The target is a DUF6434 domain-containing protein, or possibly one domain of it: MNIDWHSAELTRMTIVDKNYKNTQNMRRFMVAQCGERFRFVRDFMAWIRNDIPKNLGEVVDEWKRRKAG

The starting binder is a nanobody, numbered sequentially along its chain: QVQLQESGGGLVQPGGSLRLSCAASGSTSRIYYMGWYRQAPGKQREQVATISRSGSTDYADSVKGRFTISRDNAKNTVYLQMNSLKPEDTAVYYCNAISGYPGRSSYSSWGQGTQVTVSS

Predicted complex (target, then binder):
Amino acid sequence: MNIDWHSAELTRMTIVDKNYKNTQNMRRFMVAQCGERFRFVRDFMAWIRNDIPKNLGEVVDEWKRRKAG
Amino acid sequence: QVQLQESGGGLVQPGGSLRLSCAASGSTSRIYYMGWYRQAPGKQREQVATISRSGSTDYADSVKGRFTISRDNAKNTVYLQMNSLKPEDTAVYYCNAISGYPGRSSYSSWGQGTQVTVSS
């Protein structure tokens, strides 16, 4: 799977692939899902890029979980 | 490797229902996601529904409330229950599985597809 993280239409079902980058496109997606307080913090970004398969729905839900606690 | 076999497609009238099945075999212990895509003639292939290893589900907006994805872990089989079918649901439906191993790339496996036709 070769997603263009700069321009692809991102959804909760989009799988994070090896080409993942913290683009403005990705930031806009996360802001729309999680609100204006979303930020690319170091520990969260490392979790996104780990080798455990995940989709953007799980990324959204994990960010919300971390902020709720 | 993972092999996927879809079944359950067919011809149905608007408002009708179908249930698609996708049986996975092979290296199934490393499957993290299973899901359904569809492609109609002249259109881009789109994700329809996905289910994670933990059972979390997501749907395309166009099918929310009408389609339900589910999984039978004992059989390594996922289902797509399609209710209130519309002509715009006409497409080839593909099963997809995403497999992974920590420290390695994930792998995508695809079925051959099953035709769903909604027409009066």

All structures and binding effects described here are predicted by computation, not measured in a laboratory.

What does S56R do in the binder's CDR2, where the serine makes no lasting contact with the target? Predicted binding is essentially unchanged. The arginine packs against target E58 and forms a salt bridge with target D61, but it also approaches the positive target R12, which may offset the gain. The starting design remains the baseline.

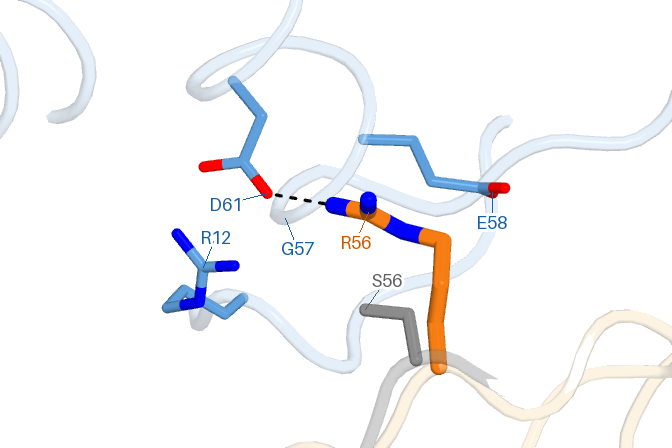
S56R near target R12, G57, E58 and D61, with the old side chain gray, the new one orange and target residues blue. In every panel, a dashed line is a polar contact in that particular model; the text counts only contacts that most of the models share.

How does Y33N fare in CDR1? The tyrosine lies against target I15, K54, N55 and E58, hydrogen bonding to E58 and the N55 backbone. The modelled interaction gets much weaker, and no reliable pose emerges. Asparagine is probably too small and polar to cover the same surface.

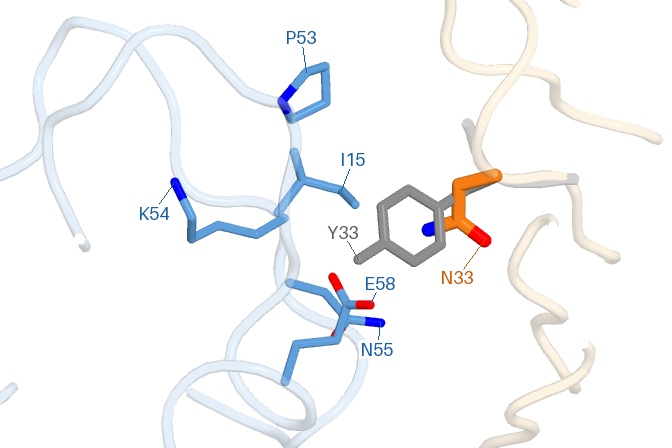
Y33N, overlaid on the baseline pose, with target I15, P53, K54, N55 and E58.

What about Y32E+G103R? Binder Y32 rests on target I52 and P53, while the backbone of G103, in CDR3, hydrogen bonds to target D51. The pair is predicted to be strongly deleterious, with no dependable pose. A charge may suit that nonpolar patch badly, or the loop may need glycine's flexibility; this design cannot separate the two.

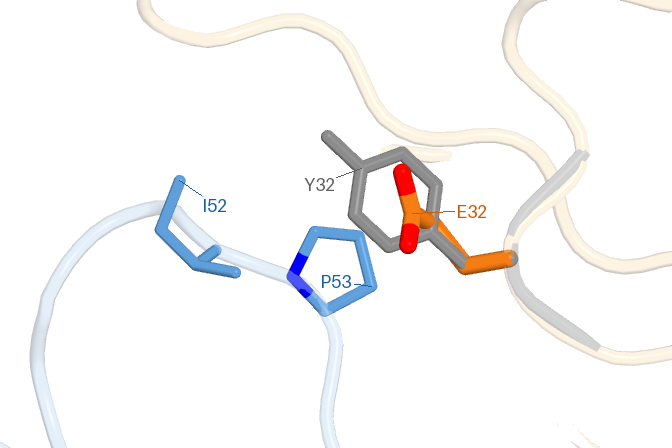
Y32E, overlaid on the baseline pose, with target I52 and P53.

What if Y32G alone takes the ring away from target I52 and P53? Predicted binding is about the same, and the baseline stands. The glycine only grazes them, but the nanobody shifts: its R30 and R53 reach target I52, while its Q47 and T50 lose interactions with target M13. The new contacts may compensate for the lost ones.

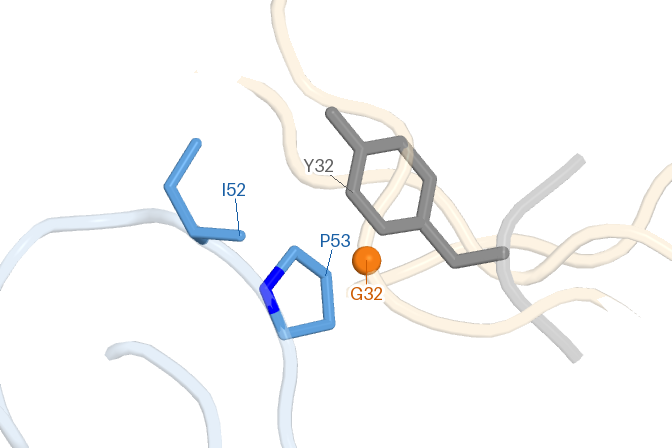
Y32G beside target I52 and P53.

How does Y32F+R104F compare? It removes the hydroxyl from the ring on target I52 and P53, and replaces a CDR3 arginine that just brushes target D51. This design is a poorer predicted binder. With no trustworthy pose, contacts cannot explain the loss or assign it to either edit.

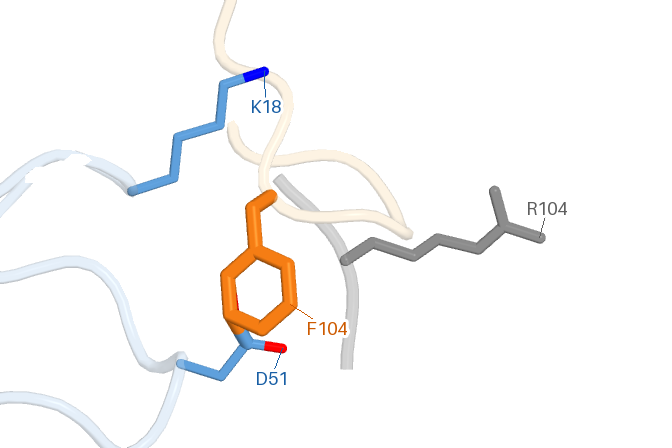
R104F with target K18 and D51.

What happens with D58A+S105R? Binder D58, in CDR2, packs against target R12 and M13 and forms a salt bridge with R12; S105, in CDR3, hardly meets target K18. Predicted binding is reduced, and the pose is uncertain. Losing the salt bridge and placing a positive charge near a lysine are both plausible causes.

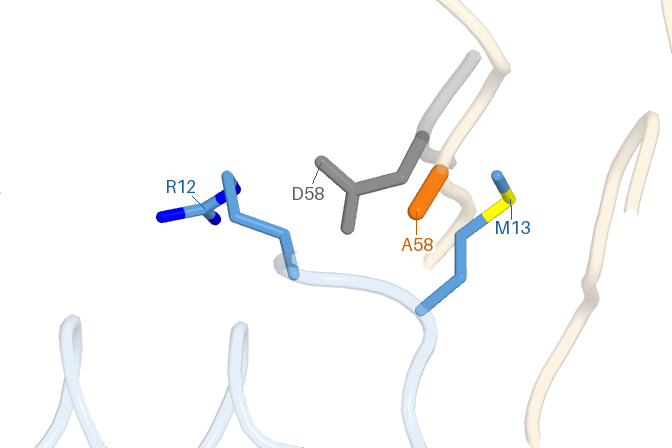
D58A with target R12 and M13.

And S106L, at a CDR3 serine that sits against target P53? Predicted binding is improved, and this design becomes the baseline. Leucine keeps the contact and probably offers the proline ring a better nonpolar partner. The gain comes even though binder Q47 loses its hydrogen bond to the target M13 backbone and binder I98 leaves target I15.

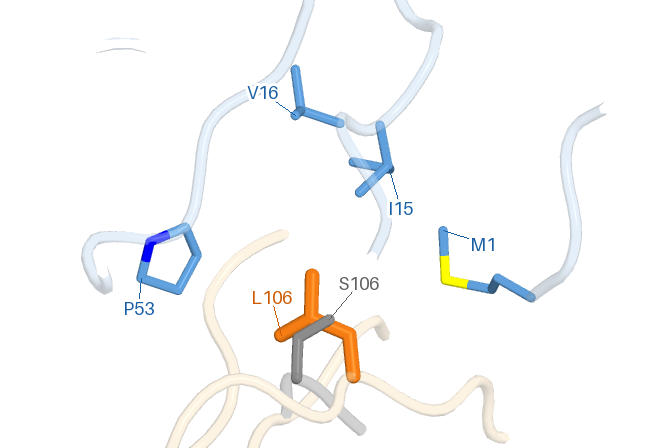
S106L with target M1, I15, V16 and P53.

What does Y33F+S56R do on this baseline? Binder Y33 supplies both packing and hydrogen bonds around target N55 and E58, whereas S56 has no stable partner. The modelled interaction gets stronger, and both edits are carried forward. F33 gives up the hydrogen bonds but keeps the packing and adds target P53, while R56 bonds to target D61 and the G57 backbone. Since S56R alone was neutral, the phenylalanine may matter more, though it is never tested by itself.

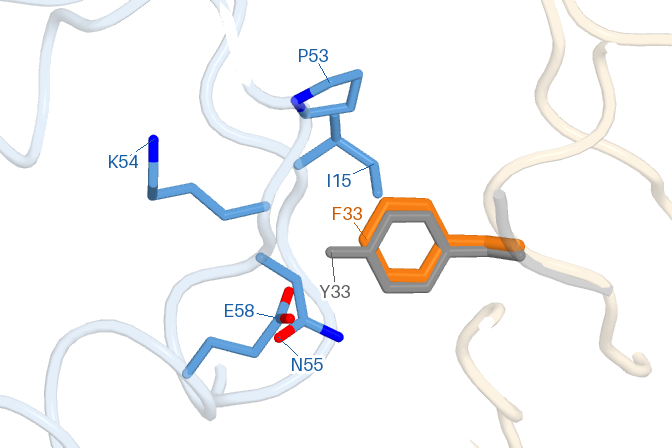
Y33F with target I15, P53, K54, N55 and E58.

What does R56Q make of that position, where arginine pairs with target D61 but sits near target R12? The edit is predicted to be neutral and is not kept. Glutamine retains only the packing on target E58. The salt bridge seems dispensable, perhaps because the nearby repulsion disappears with it.

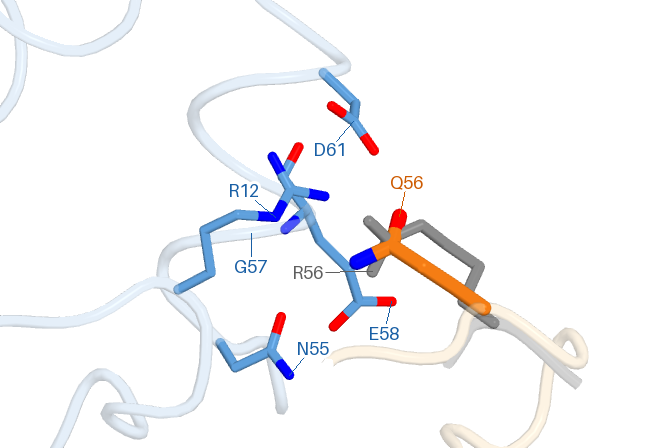
R56Q with target R12, N55, G57, E58 and D61.

What follows from S105Q, where the serine only skims target K18? This design is a better predicted binder and becomes the baseline. Glutamine itself makes no persistent contact. However, binder R104 now packs on target R49 and hydrogen bonds to its backbone, and framework Q47 regains its bond to target M13, while binder P102 leaves target D51. The benefit is probably indirect, through the way CDR3 settles.

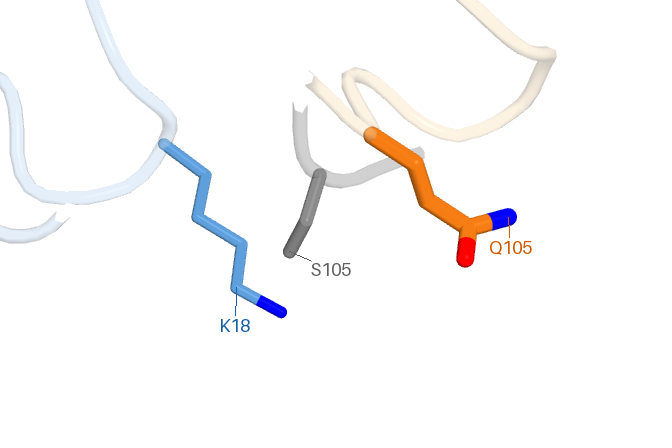
S105Q near target K18.

How about Y101R, at a CDR3 tyrosine with no regular target partner? Predicted binding is reduced. The arginine finds no partner either, so contacts do not explain the result.

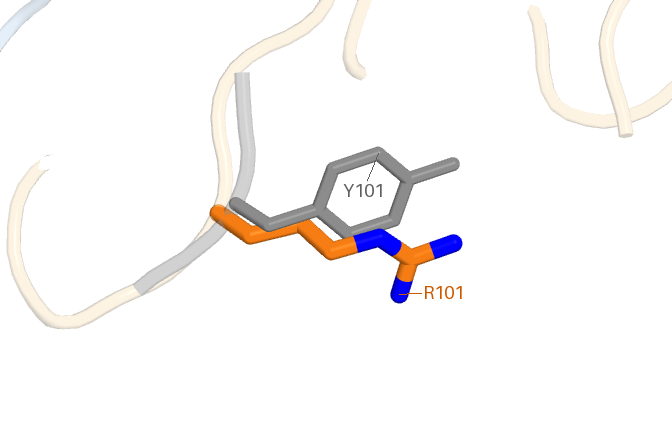
Y101R, with no target residue close enough to be drawn.

What does Y32S do, now that the tyrosine packs only on target P53? This design is expected to be a weaker binder. Serine still touches the proline, but binder F33 loses target E58 and binder R104 loses a backbone hydrogen bond to target D51. The ring may steady its neighbours in this pose, although glycine was tolerated on the starting design, where the nanobody shifted.

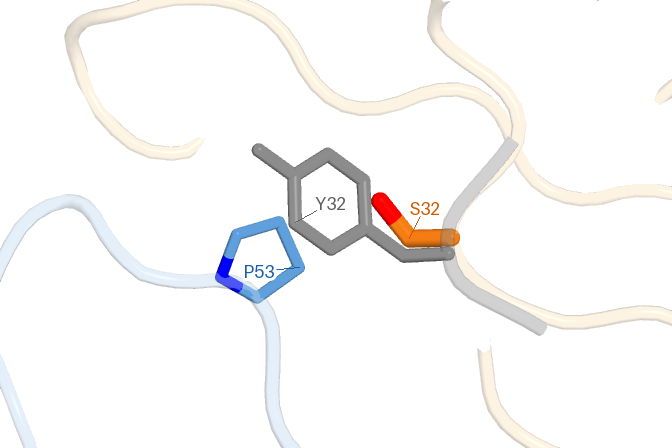
Y32S beside target P53.

What comes of T50H, at the CDR2 threonine lying against target M13? The edit is predicted to be strongly deleterious. Histidine touches both target M13 and I15, while binder R104 stops packing on target D51. A bulkier polar ring may fit poorly against these nonpolar side chains, despite reaching more of them.

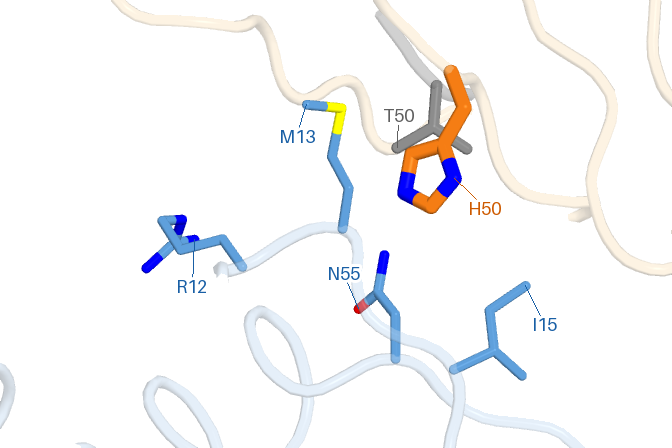
T50H with target R12, M13, I15 and N55.

How does F33V fare, given that the ring spans target I15, P53, K54, N55 and E58? Predicted binding is greatly reduced, with no convincing pose. Taken with the asparagine result, this suggests that the site needs a broad aromatic surface, and that being hydrophobic is not enough.

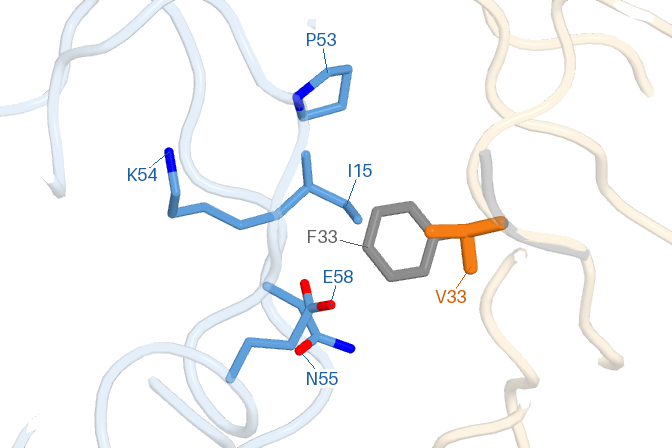
F33V, overlaid on the baseline pose, with target I15, P53, K54, N55 and E58.

What about R56Y+D58V, which replaces the binder's salt bridge partners for target D61 and R12, respectively? The modelled interaction gets weaker. Y56 hydrogen bonds to both of those residues and V58 still packs on target R12 and M13, but the salt bridges are gone, as are the bonds from binder Q47 and R104 to the backbone of target M13 and R49. Since position 56 tolerated glutamine, losing D58 is the likelier cause, though neither edit is isolated.

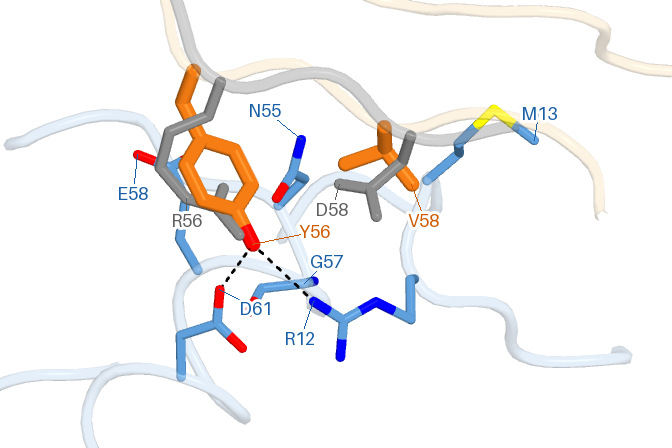
R56Y+D58V with target R12, M13, N55, G57, E58 and D61.

What happens with D58R+G100L? The aspartate pairs with target R12, and the CDR3 glycine makes only glancing contact with target P53. This design is a far poorer predicted binder and has no reliable pose. Arginine facing arginine probably repels, but leucine could also crowd the loop.

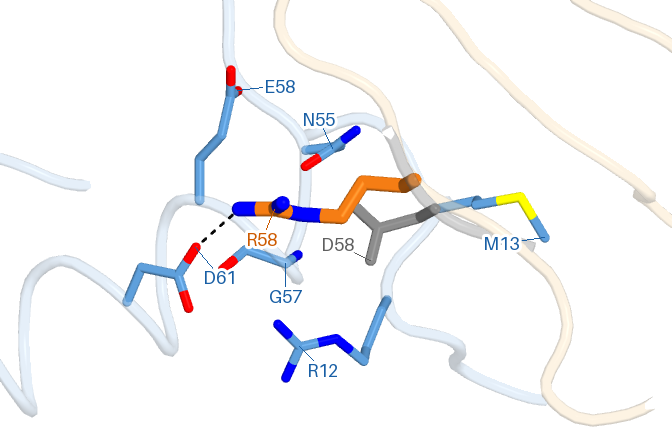
D58R with target R12, M13, N55, G57, E58 and D61.

And G103K, where the glycine now scarcely reaches target D51? Predicted binding is about unchanged, so the baseline stays. Lysine also only brushes the aspartate, and binder Q47 loses its hydrogen bond to target M13. An opposite charge nearby apparently adds little unless it forms a stable pair.

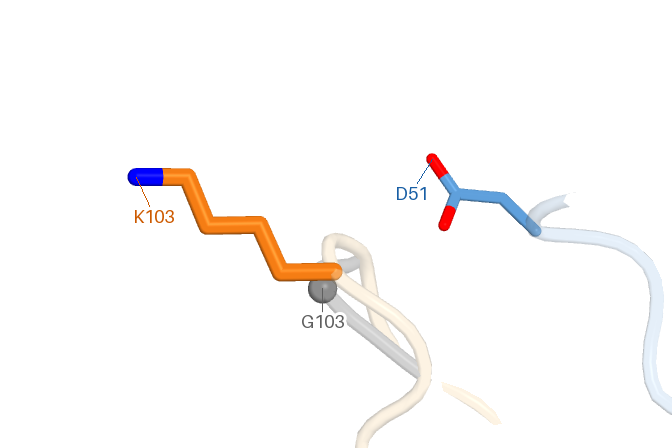
G103K near target D51.

The best design carries Y33F+S56R+S105Q+S106L and is expected to be a much stronger binder than the start, with moderate confidence in its modelled interface: QVQLQESGGGLVQPGGSLRLSCAASGSTSRIYFMGWYRQAPGKQREQVATISRSGRTDYADSVKGRFTISRDNAKNTVYLQMNSLKPEDTAVYYCNAISGYPGRQLYSSWGQGTQVTVSS

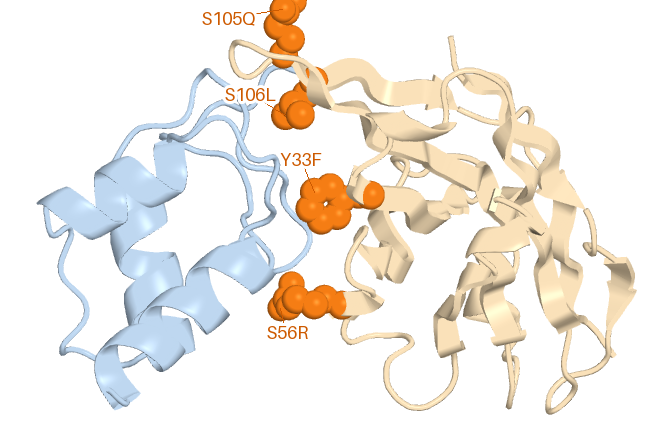
The final complex, with the target pale blue, the binder pale orange and the side chains that differ from the start as orange spheres.

What, then, does this target want from a binder? The predictions favor an aromatic ring at binder position 33, covering target I15 and P53 through N55, with no need for a hydroxyl. They favor leucine at binder position 106 and, in the final pose, tyrosine at 32, both against target P53. Target M13 is met by a compact binder T50 and by framework Q47, and target R12 appears to want an acidic residue at binder position 58, although every edit there came with another. In CDR3, glutamine at 105 is favored, perhaps for helping R104 lie along target K18 and R49 through D51, and tyrosine is preferred to arginine at 101. Binder positions 56 and 103 are more forgiving.

The predictions argue against shrinking binder residue 33, putting histidine at 50, or removing or reversing the charge at 58. They also caution against judging an edit by its new contacts alone, since designs that gain contacts can still be poorer predicted binders.